# Shaping a minibinder against N-alpha-acetyltransferase 60

The target is N-alpha-acetyltransferase 60 from *Perkinsus chesapeaki*, and the sequence used may represent just one domain. The site spans several strands with neighboring loops and helices, offering a mixture of nonpolar surface, charged side chains and exposed backbone.

Target sequence: MTILMKKLLFVALLVAYTRGDVDPLHDFIDASDDDSGVTYRDYQAGDKMNGGPVAACDKPLRRCFVAVDTSVGPKTVIGVIETEIPDSTLDKDTGKLIRDKTPPSVKKDGEIGYIHGVAVVDAWRRRGIATNLIDLRFKNIDDKRPEVSALYLDVMLTNKEAIALYEKTGFVRITKDPNWLTMARYLAHSR

Starting binder, 65 residues: MKYFLDRFIVNRRFSSGTKGKLSFYRSEDDGRVVATFVDDDTGREVTADAPRLREAFLKLEEKLK

Folding the sequences together gives this model.
Amino acid sequence: MTILMKKLLFVALLVAYTRGDVDPLHDFIDASDDDSGVTYRDYQAGDKMNGGPVAACDKPLRRCFVAVDTSVGPKTVIGVIETEIPDSTLDKDTGKLIRDKTPPSVKKDGEIGYIHGVAVVDAWRRRGIATNLIDLRFKNIDDKRPEVSALYLDVMLTNKEAIALYEKTGFVRITKDPNWLTMARYLAHSR
Amino acid sequence: MKYFLDRFIVNRRFSSGTKGKLSFYRSEDDGRVVATFVDDDTGREVTADAPRLREAFLKLEEKLK
């Protein structure tokens, strides 16, 4: 039963993914800046994405930031950046590498958060929503959480489109292993 | 559940010489990442799950050794 249900979800999402050159991680930056009717805010209880839960945003320490299609409804989420701040499982070696690359203008001993994922519903992809989610999330943290130094993520080395988007949005490479790249973006606090 | 690197197929060769299709999705029930590998030759399916994408992959890789 449970395995069959997961397989059915897998097949449905796989079919959706195979269209075009957009990977499921986020939409690629495109020439269209068409996010009219979209607002960006902190996740709120009751928010729905595709009629269901928005990621794991109800879990403790999850600090999701969402894109909302207000033309459909005030809780109709079309994109999410799921962050965990602070990262409850930051290992010592990864933490050291992130802090070693901290720019001089950024608090070196601040909190480090983790990005679990960035997702945009299929119909809204290729409109710059993932870029806006990332940039506005960091601006929101700059404003509301000055104790945070950086957010980081893991991305497969083969996911060149996601890596390019992260580099374009200010993430830098921290470390890698044969299959994974760890990237971080530091808060833009002035010194 | 459809919010990130859930579903893509990557042709993959592991150090054991095994190759097949690797995919990921996020479980609706608990938000965990489920990694699935389907062997190209046998069709055998192996799965692993973890709170995070990299962890799910590493667990899957260990099962495939």
């Amino acid at each position: 039963m449970t395995i069959l249900m997961k397989k059915l979800l897998f097949v449905a999402l796989l079919v959706a993914y195979t269209r075009g050159d957009v990977d499921p991680l986020h939409d690629f930056i495109d020439a269209s800046d068409d996010d009219s009717g979209v607002t960006y805010r902190d996740y709120q209880a009751g928010d729905k994405m595709n009629g269901g839960p928005v990621a794991a945003c109800d879990k403790p320490l999850r600090r999701c930031f969402v894109a909302v299609d207000t033309s459909v409804g005030p809780k109709t989420v079309i994109g999410v950046i799921e962050t965990e701040i602070p990262d409850s499982t930051l290992d010592k070696d990864t933490g050291k590498l992130i802090r070693d690359k901290t720019p001089p203008s950024v608090k070196k001993d601040g909190e480090i958060g983790y990005i679990h994922g960035v997702a945009v519903v299929d119909a809204w992809r290729r409109r710059g929503i993932a870029t806006n989610l990332i940039d506005l999330r960091f601006k929101n943290i700059d404003d509301k959480r000055p104790e945070v130094s950086a957010l980081y993520l893991d991305v497969m080395l083969t996911n060149k489109e996601a890596i390019a988007l992260y580099e374009k949005t200010g993430f830098v490479r921290i470390t890698k292993d044969p299959n994974w790249l760890t990237m971080a973006r530091y808060l833009a606090h002035s010194r | 559940m459809k919010y990130f690197l859930d579903r893509f197929i990557v042709n993959r060769r592991f150090s054991s010489g095994t190759k097949g299709k690797l995919s990921f999705y996020r479980s609706e029930d608990d938000g965990r990442v489920v990694a699935t590998f389907v062997d190209d030759d046998t069709g055998r399916e192996v799965t692993a799950d973890a709170p995070r994408l990299r962890e799910a992959f590493l667990k899957l890789e260990e099962k495939l050794k």

All structures and outcomes here are computed rather than measured, with each change judged by the interface of a predicted complex.

At the start, the binder's first strand lies against target G117 to A119, its third strand covers target M156, and its helix rests on target W180. Each round makes changes to the parent, the best binder so far.

## Round 1: E28Q and D29E

Two adjacent loop residues change, E28Q and D29E, and predicted affinity rises sharply. Neither original residue holds a steady contact. Binder Q28 now hydrogen-bonds to the backbone of target M49, G52 and P53 and pairs its own backbone with target A55, while binder E29 only grazes the surface.

A neutral amide can donate hydrogen bonds to backbone carbonyls, which a carboxylate cannot. That plausibly explains the gain, although the binder also shifts and neither change is tested alone. Both are carried forward.

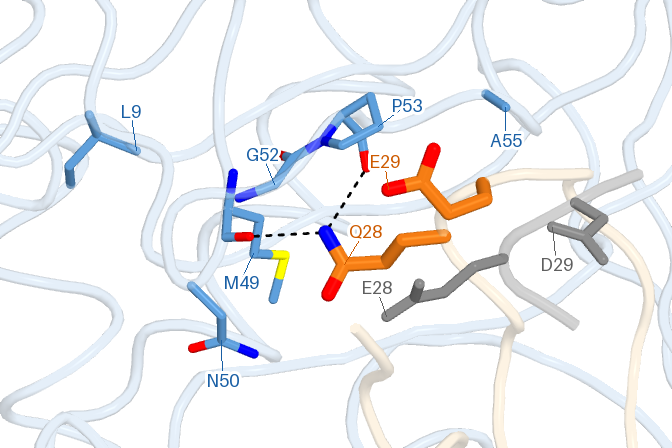
E28Q and D29E near target M49, G52, P53 and A55, with old side chains gray, new ones orange and target residues blue. Here and below, any dashes link polar atoms that lie close in one sampled model; the text goes by what most predictions agree on, which may be fewer bonds.

## Round 2: F8Y and P51K

With the loop changes F8Y and P51K, the design ranks far worse and is set aside. Binder F8 lies against target M156 and N159, whereas the tyrosine finds no steady partner. Proline and lysine alike merely brush target H116. The binder moves, and its Y3 loses hold of target E82. This pair alone cannot show which change is responsible.

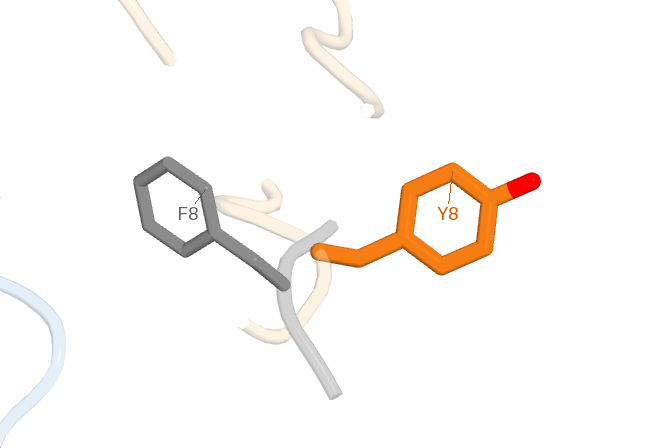
F8Y, with the parent overlaid on the new pose and no target residue near enough to draw.

## Round 3: Y3G and L5I

Together, Y3G and L5I are strongly disfavored by the calculation, so the parent stays. In the binder's first strand, Y3 nestles among target M49, V54, V80 and A119 and hydrogen-bonds to target E82. Glycine keeps none of this. The isoleucine in the following loop meets target A119, but the binder shifts. Losing the ring is a likely cost, though not an isolated one.

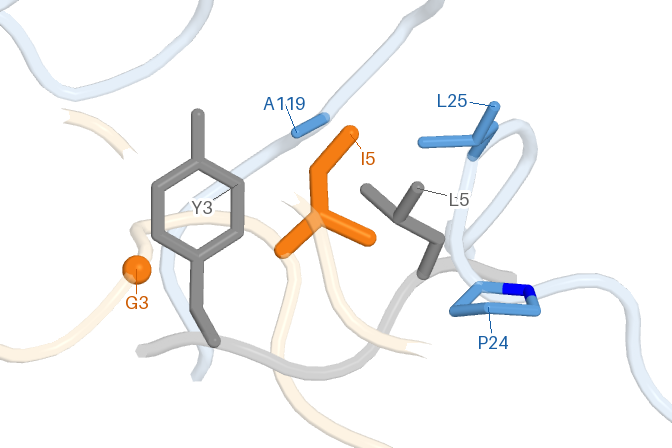
Y3G and L5I with target P24, L25 and A119, the parent overlaid on the new pose.

## Round 4: R12K

R12K, in the second strand, is expected to enhance affinity, and this design becomes the parent. Arginine and lysine both carry a positive charge, and both hydrogen-bond to target N179. The contacts do not explain the improvement.

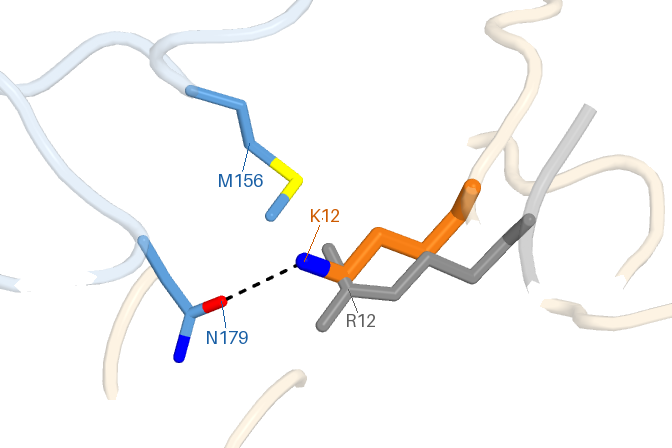
R12K beside target M156 and N179.

## Round 5: L5F

Predicted affinity falls steeply with L5F, and leucine is retained. This loop leucine only skims target E82 and H116 to A119. Phenylalanine settles against target A119, but binder Y3 leaves target M49 and V80, and the backbone of binder K2 loses its hydrogen bond to target N50. A closer fit here may come at the expense of the neighboring strand.

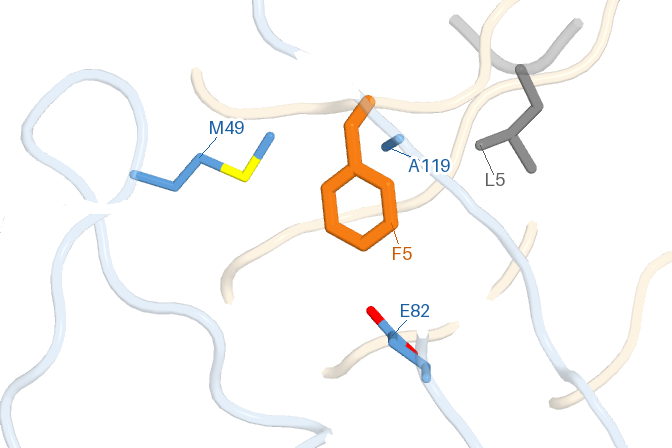
L5F near target M49, E82 and A119, the parent overlaid on the new pose.

## Round 6: R7I

The loop change R7I is expected to hurt considerably and is dropped. The arginine forms a salt bridge with target E161, despite lying near the like charge of target R125. Isoleucine makes only glancing contact with target P24, and the binder's first residues rearrange as it shifts. The salt bridge appears to be worth more than the nearby repulsion costs.

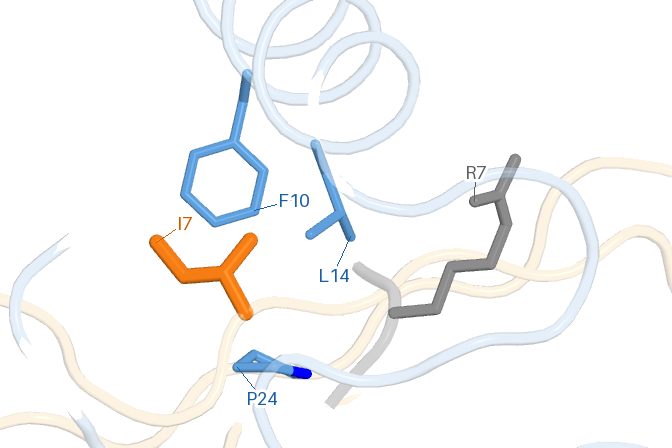
R7I with target F10, L14 and P24, the parent overlaid on the new pose.

## Round 7: L58Y

L58Y, in the helix, leaves predicted affinity about the same. The leucine has no lasting contact, while tyrosine hydrogen-bonds to target D177 and N179 and leans on target W180. These bonds may only repay the cost of taking polar groups out of water. The change is not kept.

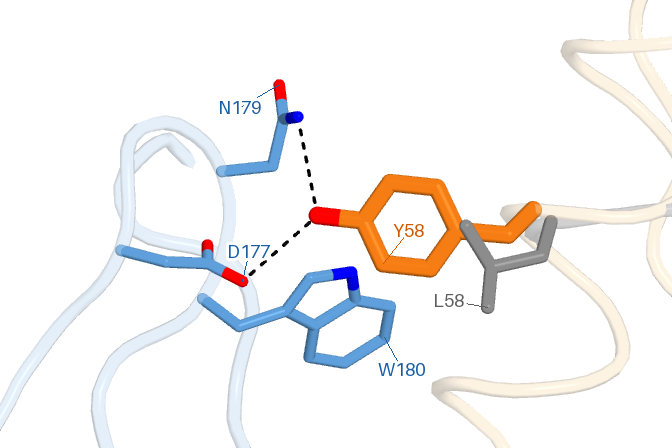
L58Y beside target D177, N179 and W180.

## Round 8: R26M and L58Y

Combining R26M with L58Y ranks worse than the parent, which stands. Binder R26, in the third strand, rests on target A56 and forms a salt bridge with target E82; methionine scarcely reaches either. The tyrosine repeats its earlier contacts. Since L58Y alone is neutral, the decline probably comes from R26M and the lost charge pair.

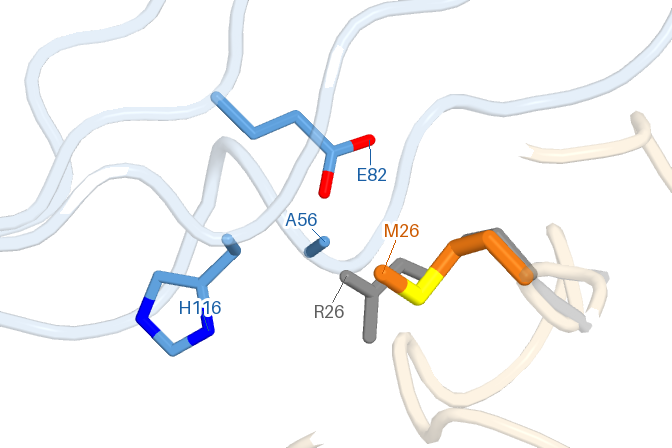
R26M near target A56, E82 and H116.

## Round 9: P51K

On its own, P51K is expected to reduce affinity greatly, and proline stays. Where proline lightly touches target H116, lysine presses against it, pairs with target E84 and hydrogen-bonds to target S88. However, it also approaches the positive target R62, and the shifted binder loses contacts with target M49 and N50. Repulsion, or the loss of proline's backbone constraint, may outweigh the new bonds.

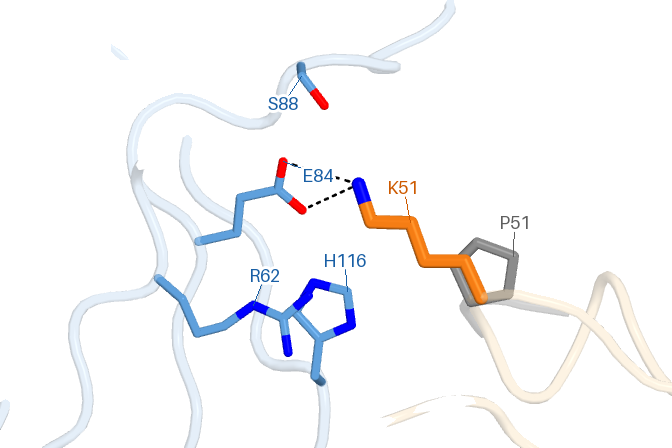
P51K among target R62, E84, S88 and H116, the parent overlaid on the new pose.

## Round 10: R52T

R52T, in the loop just before the helix, ranks far worse and is discarded. The arginine forms salt bridges with target E84 and D87, hydrogen-bonds to target T89 and lies along target Y114 and H116. Threonine keeps only the contact with target Y114, and the binder moves. This acidic patch seems to call for a long, positive side chain.

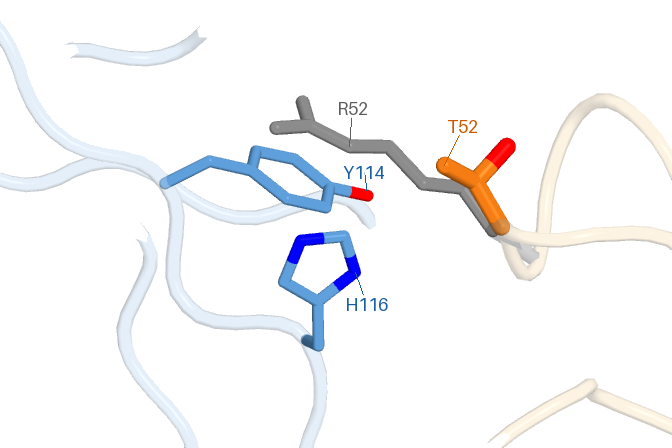
R52T beside target Y114 and H116, the parent overlaid on the new pose.

## Round 11: R26M and P51K

When R26M accompanies P51K, predicted affinity falls sharply, and neither is kept. Methionine gives up the salt bridge to target E82, while lysine gains one to target E84, again close to target R62. Binder Y3 slips off target V54 and V80. The new charge pair apparently cannot make up for the disruption.

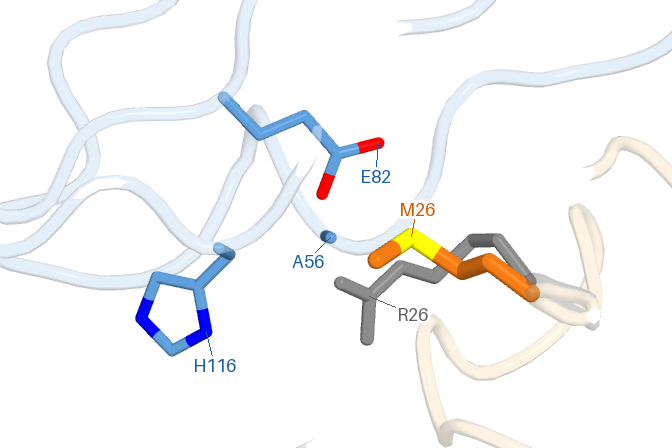
R26M with target A56, E82 and H116.

## Round 12: R54E

The charge reversal R54E, in the helix, is heavily disfavored by the calculation and is not adopted. The arginine forms salt bridges with target D154 and D177, lies against target W180 and hydrogen-bonds to target T182. Glutamate would probably be repelled by those aspartates, but the variant cannot be placed reliably, so its contacts are unknown.

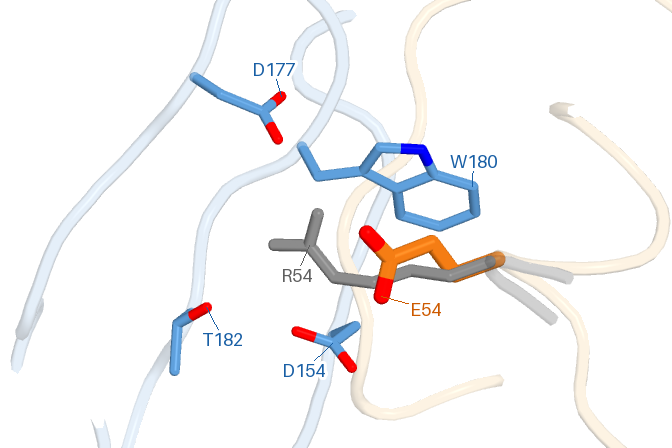
R54E overlaid on the parent's pose, with target D154, D177, W180 and T182.

## Round 13: F8Y and L58Y

F8Y with L58Y ranks about level with the parent, which is retained. Binder F8 here only brushes target R125, whereas its replacement meets target N159 and E161. Binder Y58 again engages target D177, N179 and W180. Added contacts thus bring no evident benefit. The tolerance of F8Y also suggests that P51K is the main liability in round 2.

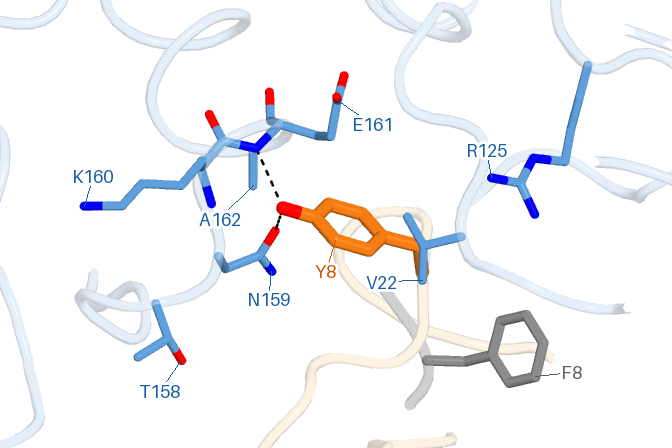
F8Y near target R125, N159 and E161.

## Round 14: Y3F and F8M

Y3F and F8M together are expected to hurt badly, and both are dropped. Without the hydroxyl, binder residue 3 loses its hydrogen bond to target E82 and keeps only target M49 as a partner. The methionine meets target D23 and N159, and binder D6 loses its backbone pairing with target V118 as the pose moves. The hydroxyl may help seat the ring, though F8M could share the blame.

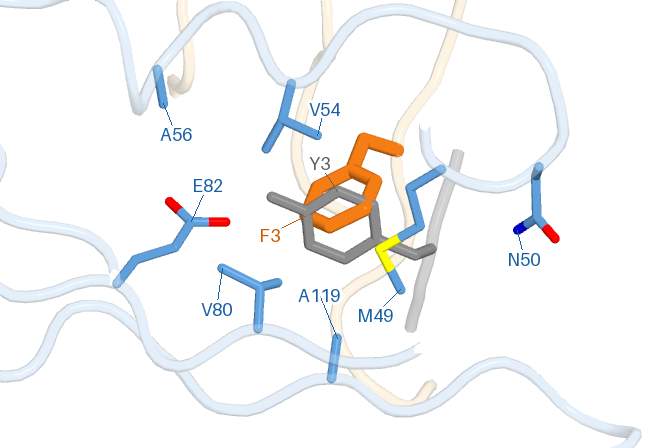
Y3F with target M49, V54, V80, E82 and A119.

## Round 15: K12H and D30T

The pair K12H and D30T ranks worse, leaving the parent in place. Histidine makes only faint contact with target M156 and N179, losing lysine's hydrogen bond to the latter. Binder loop residue 30 keeps its backbone bond to target K59. Histidine's shorter reach is a plausible cause, but the binder shifts and the changes are not separated.

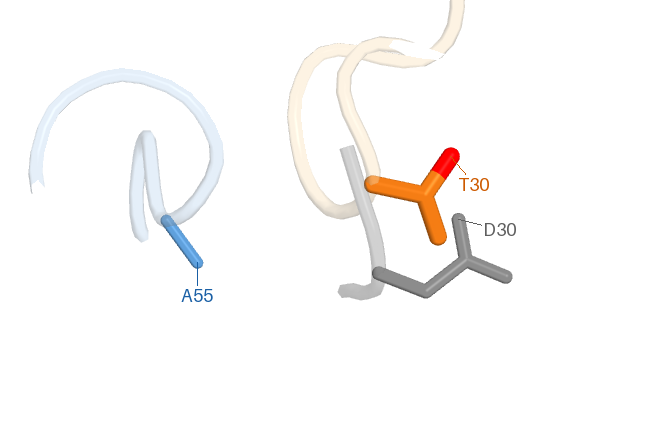
D30T near target A55.

## Round 16: P51R

With P51R, predicted affinity falls a long way, so proline remains. Like lysine, arginine replaces a light touch on target H116 with a salt bridge to target E84, close to target R62. The binder shifts, and its Y3 loses the hydrogen bond to target E82. Because both replacements tried are positive, the effect of charge cannot be separated from that of removing proline.

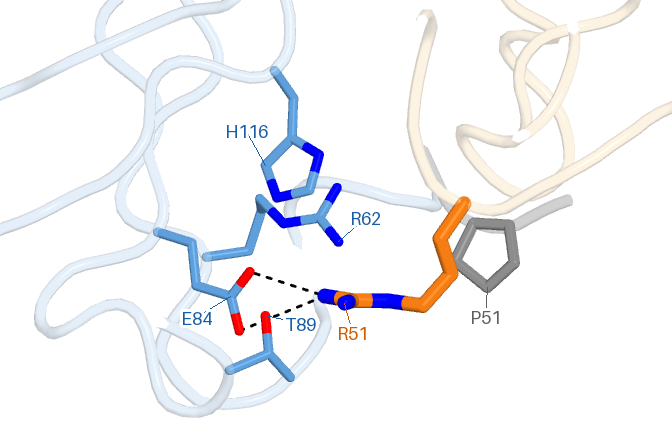
P51R among target R62, E84, T89 and H116.

## Round 17: D30N and R54F

D30N combined with R54F ranks far worse and is rejected. No dependable binding arrangement emerges, so the fate of the backbone bond from binder residue 30 to target K59 is unknown. Phenylalanine cannot supply arginine's salt bridges to target D154 and D177. Their loss would fit round 12 as well, although D30N may contribute.

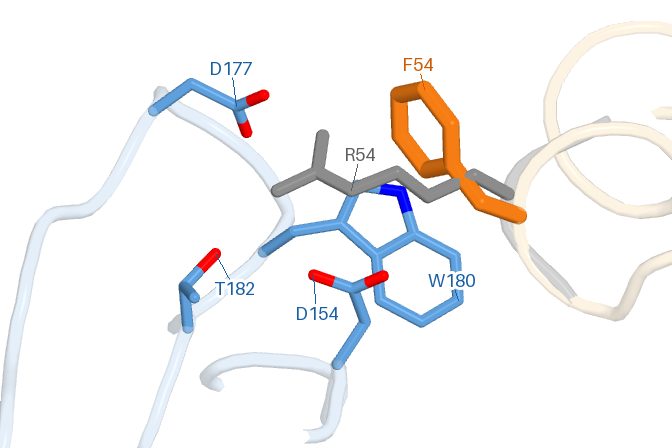
R54F overlaid on the parent's pose, with target D154, D177, W180 and T182.

## What the target asks of a binder

The best design is that of round 4, carrying E28Q, D29E and R12K. It ranks far better than the start, and its interface is predicted with confidence.

Final sequence: MKYFLDRFIVNKRFSSGTKGKLSFYRSQEDGRVVATFVDDDTGREVTADAPRLREAFLKLEEKLK

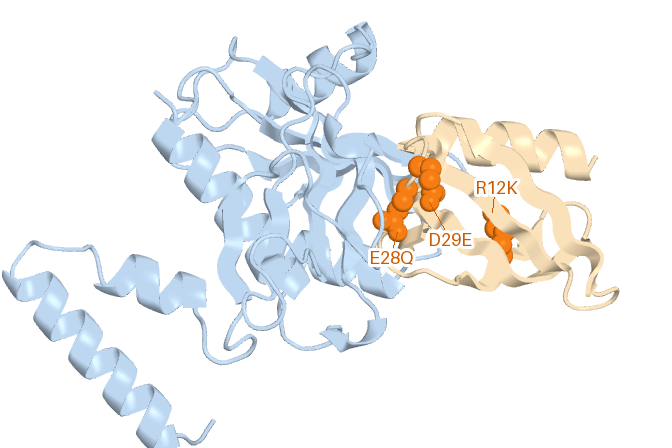
The whole final complex, with the target pale blue, the binder pale orange and side chains that differ from the start as orange spheres.

The predictions favor arginines facing the target's acids: binder R54 at target D154 and D177, binder R52 at target E84 and D87, binder R7 at target E161 and, probably, binder R26 at target E82. They also favor designs with tyrosine at binder position 3, combining nonpolar packing with a bond to target E82, and with glutamine at 28, introduced alongside glutamate at 29, bonding to the target's backbone. At binder position 12, lysine is preferred to arginine. Binder L22, F24, L53 and F57 cover target M156 and W180, though no change tests them.

The calculation disfavors stripping those arginines of their charge, placing phenylalanine at binder position 5, and replacing binder P51 with a positive residue. Tyrosines at binder positions 8 and 58 are tolerated without gain. A new contact is not expected to help when it unseats those the binder already makes.